Student: The target is an ACT domain-containing protein from Candidatus Woesearchaeota archaeon.

Target sequence: MTNTTNKVYNFLIKNPDITKNLQKGLINTRALAILIMKQEQVNSSVHAVISAIRRYETEEKNIDSNELKNLLKQCRISTKSRLNLITLSRDFSFLIKTFPLLLSKINPSIGELLRVVEGRASFKILIDQSKKKELLSLIEPSKITSIVEDLAEINVLFSKEHVKVRGMMASILNELAIKNIQVFETISCLPEFIVVVKEKDIGKTHTALLTFFYE

Starting binder: SEMKELVEEGFEGTAKILYYSGQISDKEFKELQKKIEDIMKNYDGLSEEERKEYEDFFSSEPSMSEIINFMAEVFGVKSNYSNEFKLLVN

A model of the two together, with the target as the first chain:
């Protein structure tokens, strides 16, 4: 590969949104070539850069890319609505005394949802909105750093073969970003990939992902 | 006495978290409770090194993943937790 080709390919690899829109015919190839020449300090002619862009478009039927598309089609989606995301400052007394009590009150048999992630300085708790009052009655108000209401979870279940490819989570999050869907939290416990959005966005998100998976 | 109480609360609280989160069975929970009870009944009979180990650990205000790993060392409880605690119910 020439130095020009390497610079163009590295730019396109780092900017997959540009590549996707280029393949859709949405990007002026000459304008993109000029941008790459400026940003990557390419000393070649515009025609050389344009040729490298077109070769990238035609040459990159990456076996990993085709396998990624196939695995995305195998994803299963489930959703849960009416959730709250509560962030607590870390407190050892809460951890050993209050948290076990909270856990004992969650009833999985009626579909009650709980997600807990411990960070270095905080806990994040995603919980059914119907349990908000009970949870808050157990917690000192000074320990609560945020509450986000009216949320929904989109649980994307990957194929077991997801370990064979790169880009499953990145593809999903990029699609949501392109569709202007605000993501409030993600929780990865692969093969489960959980994305938290506003409840009002649950339908838009579900449709966007299904369309994306079967494209 | 205060330190003993902290150690007992730490062990018992964590055992309940493992149980109510579905990480251990009813049988495993009862066995774990018995092991905790036996240690706490004979707490003053433990070596100074063992008491200091437990007391220093819990007074350091460890994370949930650190406590679970410690329980695995002390009681032989198997858990596949990483350095981060995540709980997914339903």
């Amino acid at each position: 590969m020439t130095n020009t080709t390497n610079k163009v390919y590295n730019f396109l690899i780092k900017n997959p949104d540009i590549t996707k829109n280029l393949q859709k015919g949405l990007i002026n190839t000459r304008a993109l070539a000029i941008l790459i020449m400026k940003q990557e300090q390419v000393n070649s002619s515009v025609h050389a850069v344009i040729s490298a862009i077109r070769r990238y478009e035609t040459e990159e039927k990456n076996i990993d890319s085709n396998e990624l598309k196939n695995l995305l089609k195998q994803c299963r989606i489930s959703t849960k609505s009416r959730l709250n995301l509560i962030t607590l400052s870390r407190d050892f007394s809460f951890l050993i005394k209050t948290f076990p009590l909270l856990l004992s009150k969650i009833n999985p048999s009626i579909g009650e949802l709980l997600r807990v992630v411990e960070g270095r300085a905080s806990f994040k708790i995603l919980i059914d909105q119907s349990k908000k009052k009970e949870l808050l009655s157990l917690i000192e108000p000074s320990k609560i750093t945020s509450i986000v209401e009216d949320l929904a979870e989109i649980n994307v279940l990957f194929s077991k073969e997801h370990v064979k490819v790169r880009g499953m989570m990145a593809s999903i999050l990029n699609e949501l970003a392109i569709k202007n869907i605000q993501v409030f939290e993600t929780i990865s416990c692969l093969p489960e990939f959980i994305v938290v959005v506003k409840e009002k966005d649950i339908g838009k998100t579900h449709t966007a992902l299904l369309t994306f998976f079967y494209e | 006495s205060e330190m003993k109480e902290l150690v007992e609360e730490g062990f018992e609280g964590t055992a309940k978290i493992l149980y109510y989160s579905g990480q251990i069975s009813d049988k495993e929970f009862k066995e774990l409770q018995k092991k905790i009870e036996d240690i706490m009944k004979n707490y003053d009979g433990l070596s100074e090194e063992e008491r200091k180990e437990y007391e220093d650990f819990f007074s350091s205000e460890p994370s949930m993943s650190e406590i679970i790993n410690f329980m695995a060392e002390v009681f032989g409880v198997k858990s596949n937790y990483s350095n981060e605690f995540k709980l997914l119910v339903n």

Tutor: Every structure and every effect on binding we discuss is a computed prediction, not a measurement.

Student: What happens if the binder takes P to E at position 62 and L to S at position 88?

Tutor: The modelled interface deteriorates sharply, leaving no reliable placement for the binder. P62, in a loop, lay against target F92, while L88, on the binder's strand, met target R115, C189 and I194. Both replacements make a nonpolar contact polar, so either could be responsible. The starting design remains the incumbent.

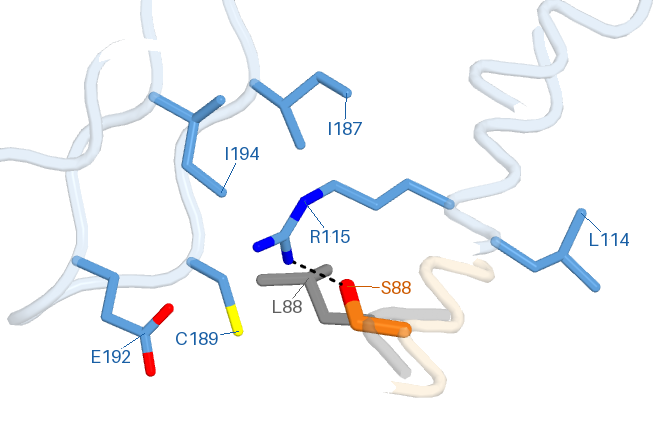
L to S at position 88 near target R115, C189 and I194, with the old side chain gray, the new one orange and target residues blue. Throughout, dashed lines are the polar contacts of just the one model drawn; the description keeps to bonds found in a majority of the models.

Student: What about E to Q at position 61 with L to Q at position 87?

Tutor: This variant ranks lower. Binder E61 touched target F92 and made a backbone hydrogen bond to R90, whereas Q61 only grazes R90. Binder L87 touched target L103 and paired backbones with V116, but Q87 meets C189 instead. Binder F85 also loses its backbone bond to target E118, suggesting that the strand pairing is disturbed.

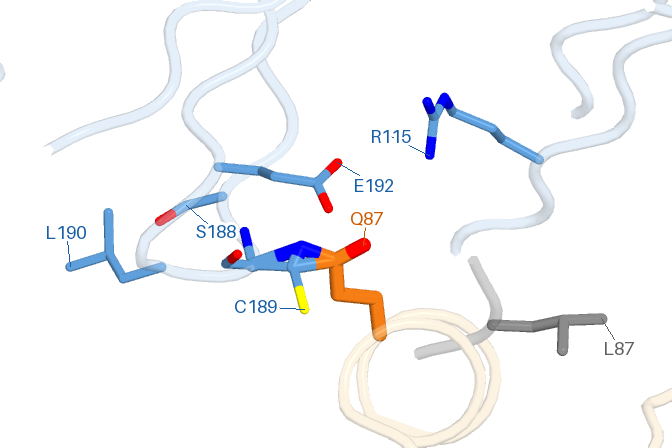
L to Q at position 87 near target R115, S188 and C189, with the old binder laid onto the new pose.

Student: And E to R at position 61 with F to L at position 85?

Tutor: The pair is predicted to be tolerated, ranking about level with the incumbent, which stays. R61 still touches target F92 but loses the bond to R90. L85 gives up the loop phenylalanine's contacts with target F99 and E118. The pose shifts, however, and binder L88 takes over L87's backbone pairing with target V116, which may compensate.

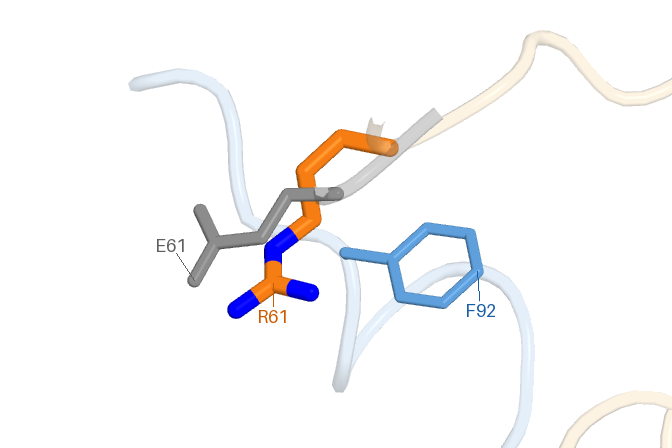
E to R at position 61 beside target F92.

Student: Suppose we make L to E at position 88 and N to D at position 90.

Tutor: That variant is less likely to bind, by the model. Neither new residue holds on to the target. L88's contacts go, as do the hydrogen bonds from the binder's terminal N90 to the backbone of target P108, G111 and E112. Added negative charge may sit poorly near target E112 and E192, and aspartate lacks asparagine's side-chain hydrogen bond donor.

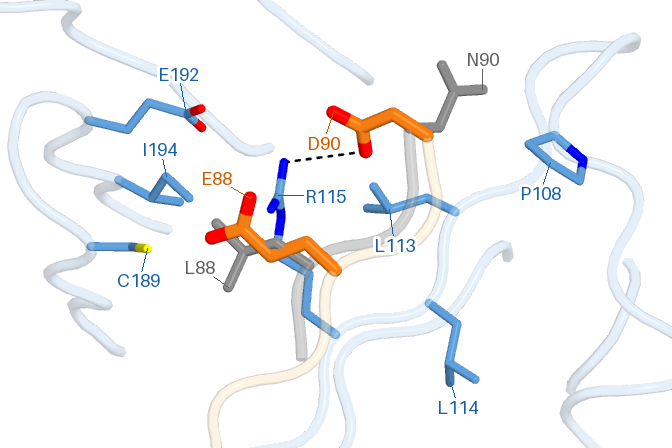
L to E at position 88 and N to D at position 90, near target P108, R115, C189 and E192.

Student: How does E to A at position 61 fare with I to W at position 67?

Tutor: It is inferior by the score. On the binder's fourth helix, I67 touched target F92, and W67 reaches L95 and I96 as well. A61, though, only brushes target R90 and F92. The weakened loop contact may outweigh the gain, or tryptophan may be too bulky; this pair cannot tell us which.

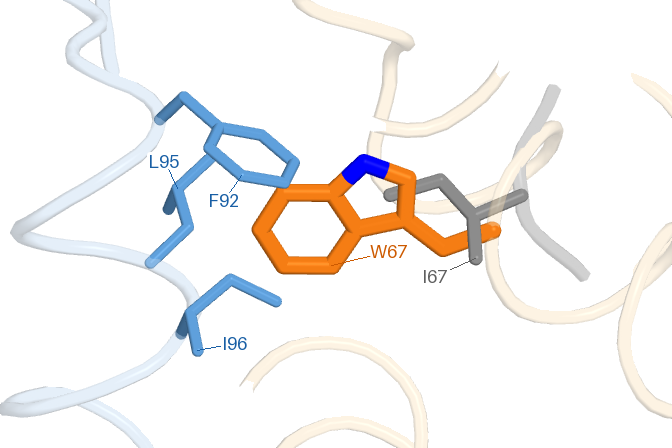
I to W at position 67 beside target F92, L95 and I96.

Student: What follows from Y to Q at position 20 and L to W at position 88?

Tutor: The variant ranks lower. Y20, on the binder's first helix, covered target L103 and S104, and Q20 keeps only L103. W88 retains leucine's partners, adds target I187 and S188, and hydrogen bonds to E192, but neighboring binder V89 loses its backbone bond to target R115. A wider reach at one position need not make a better design.

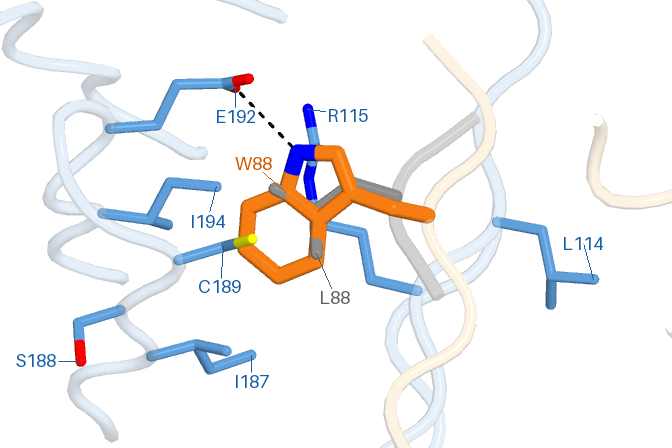
L to W at position 88 among target R115, I187, S188, C189, E192 and I194.

Student: Take P to M at position 62 with L to Q at position 88.

Tutor: Together they are predicted to be severely damaging. M62 merely skims target F92, and binder E61 loses that contact too. Q88 hydrogen bonds to target R115 but leaves C189 and I194. Proline's rigidity may hold the loop against F92, and a polar bond may be poor payment for leucine's hydrophobic contacts.

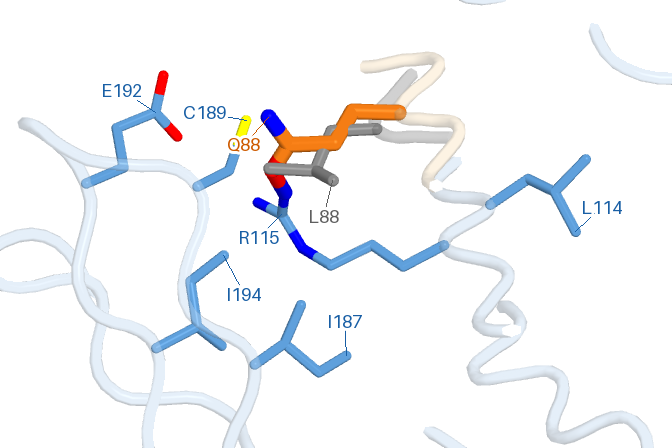
L to Q at position 88 near target R115, C189 and I194.

Student: And P to L at position 62 with F to N at position 85?

Tutor: This variant is far less likely to bind, by the model, and has no trustworthy bound arrangement. Leucine keeps position 62 nonpolar but frees the backbone that proline constrained beside target F92. Asparagine removes an aromatic ring from beside target F99. Either loss could matter.

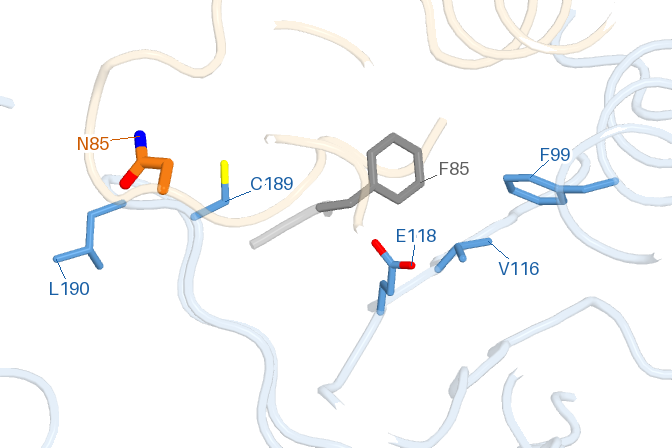
F to N at position 85 near target F99, V116 and E118, with the variant laid onto the earlier design's pose.

Student: What about E to K at position 50 and I to M at position 67?

Tutor: The modelled interface improves, and this variant becomes the incumbent. M67 keeps isoleucine's contact with target F92 and adds I96, although binder N90 loses some hydrogen bonds. Position 50, on the binder's third helix, makes no lasting target contact either way. Flexible methionine may fit this hydrophobic patch well, but an indirect effect of the charge reversal cannot be excluded.

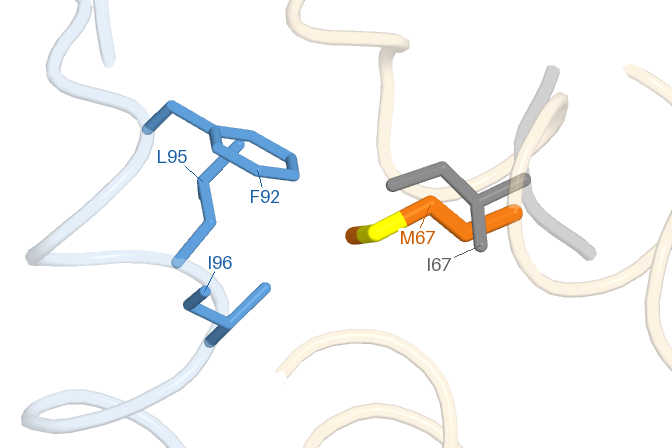
I to M at position 67 beside target F92, L95 and I96.

Student: On that background, what do E to S at position 61 and L to F at position 87 do?

Tutor: The variant ranks far lower. S61 makes a backbone bond to target R90 but leaves F92. F87 meets target C189 and loses both L103 and the backbone pairing with V116, much as glutamine did. Being hydrophobic is apparently not enough here, and leucine's shape may matter.

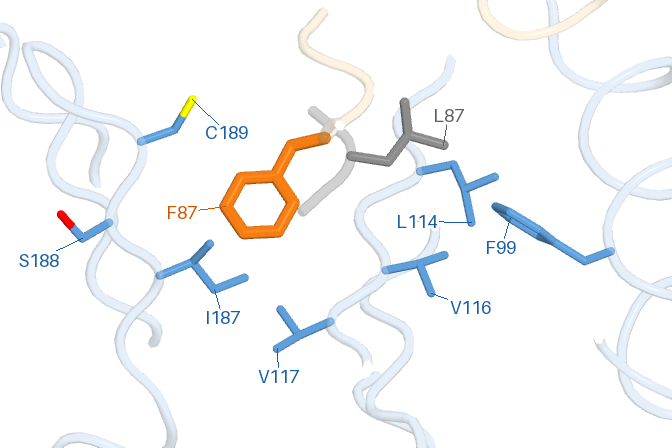
L to F at position 87 near target F99, V116 and C189.

Student: How about N to G at position 83 with V to L at position 89?

Tutor: This pair is predicted to be advantageous and is carried into a new incumbent. On the binder's strand, L89 preserves valine's contact with target L114 and its backbone bonds to L114 and R115, while dropping P108. Loop position 83 stays clear of the target before and after. The contacts do not explain the gain, though glycine might ease the turn into the strand.

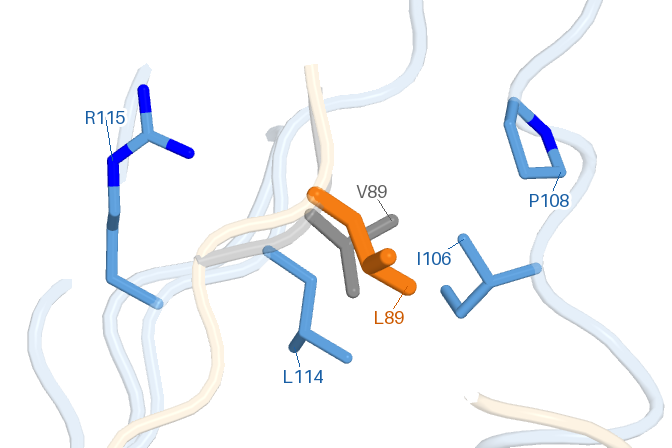
V to L at position 89 near target P108, L114 and R115.

Student: What comes of P to S at position 62 and F to L at position 85?

Tutor: The modelled interface deteriorates badly, and the binder finds no dependable position. In the incumbent, P62 touches target F92 and makes a backbone bond to R90, while F85 rests against F99. Since L85 was tolerated in an earlier pairing, suspicion falls on losing proline, although the background has changed.

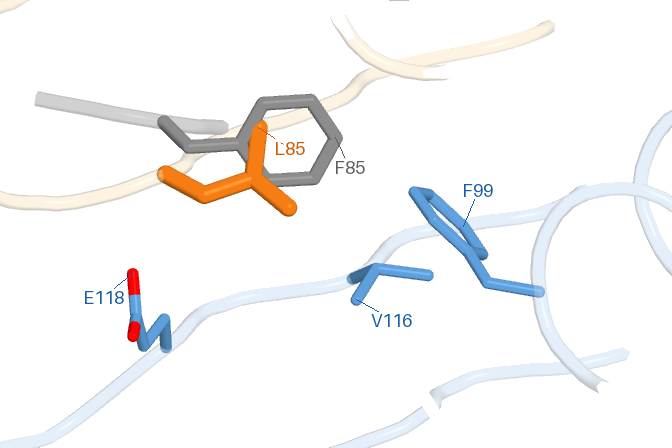
F to L at position 85 near target F99, V116 and E118.

Student: Consider E to Y at position 9 with S to L at position 65.

Tutor: The result is inferior by the score. E9, on the binder's first helix, formed a salt bridge with target K97. Y9 lies against I96 and K97 but cannot pair charges. Position 65, on the fourth helix, hardly reaches target E118 as either residue, so the missing salt bridge is the likelier cause.

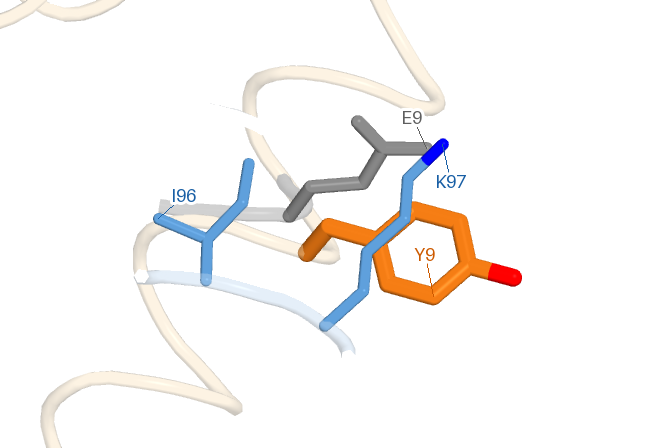
E to Y at position 9 beside target I96 and K97.

Student: And M to D at position 64 with F to L at position 85?

Tutor: The model finds this variant much less likely to bind and cannot place it with confidence. M64, on the binder's fourth helix, lay against target L95 and F99 and made a backbone bond to E118. Aspartate would put a negative charge beside those hydrophobic residues and near that glutamate. Removing the F85 ring, which also touched F99, may compound the loss.

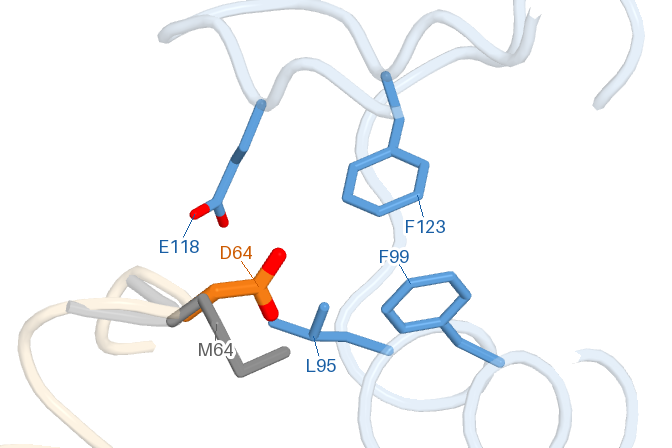
M to D at position 64 near target L95, F99 and E118, with the variant laid onto the earlier design's pose.

Student: What about E to D at position 61 and L to P at position 89?

Tutor: They are predicted to be highly damaging. D61 trades target F92 for a salt bridge and backbone bond with R90. P89 loses leucine's hold on target L114 and R115, and binder L87 no longer pairs with V116. Proline has no backbone NH to donate, so it probably breaks the strand pairing.

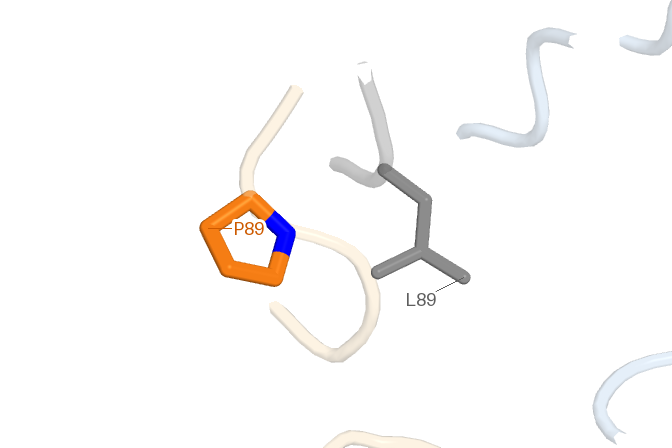
L to P at position 89, with the old binder laid onto the new pose and no target residue close enough to draw.

Student: Which design is best overall?

Tutor: The incumbent carrying E to K at position 50, I to M at position 67, N to G at position 83 and V to L at position 89. It ranks far higher than the start, with a confidently predicted interface.

Its sequence: SEMKELVEEGFEGTAKILYYSGQISDKEFKELQKKIEDIMKNYDGLSEEKRKEYEDFFSSEPSMSEMINFMAEVFGVKSNYSGEFKLLLN

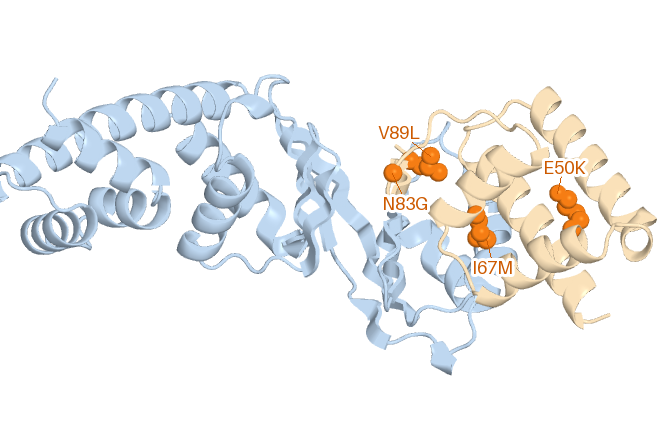
The whole final complex, with the target pale blue, the binder pale orange and side chains that differ from the start as orange spheres.

Student: So what does this target want from a binder?

Tutor: The predictions favor a binder strand paired with target L114 and V116, with leucines at binder positions 87, 88 and 89 and a terminal N90 bonding to the neighboring target loop. They also favor hydrophobic cover for target F92, L95, I96 and F99, supplied by a rigid P62, flexible M64 and M67, and F85, with a long side chain at position 61 reaching F92. On the binder's first helix, the best design keeps I17 and Y20 against target L103, and an acidic E9 opposite K97.

Replacements came in pairs, so individual credit is uncertain. Still, the predictions argue against losing P62, putting proline in the strand, adding aromatic bulk at position 87, or placing polar or acidic side chains at positions 64, 87 and 88.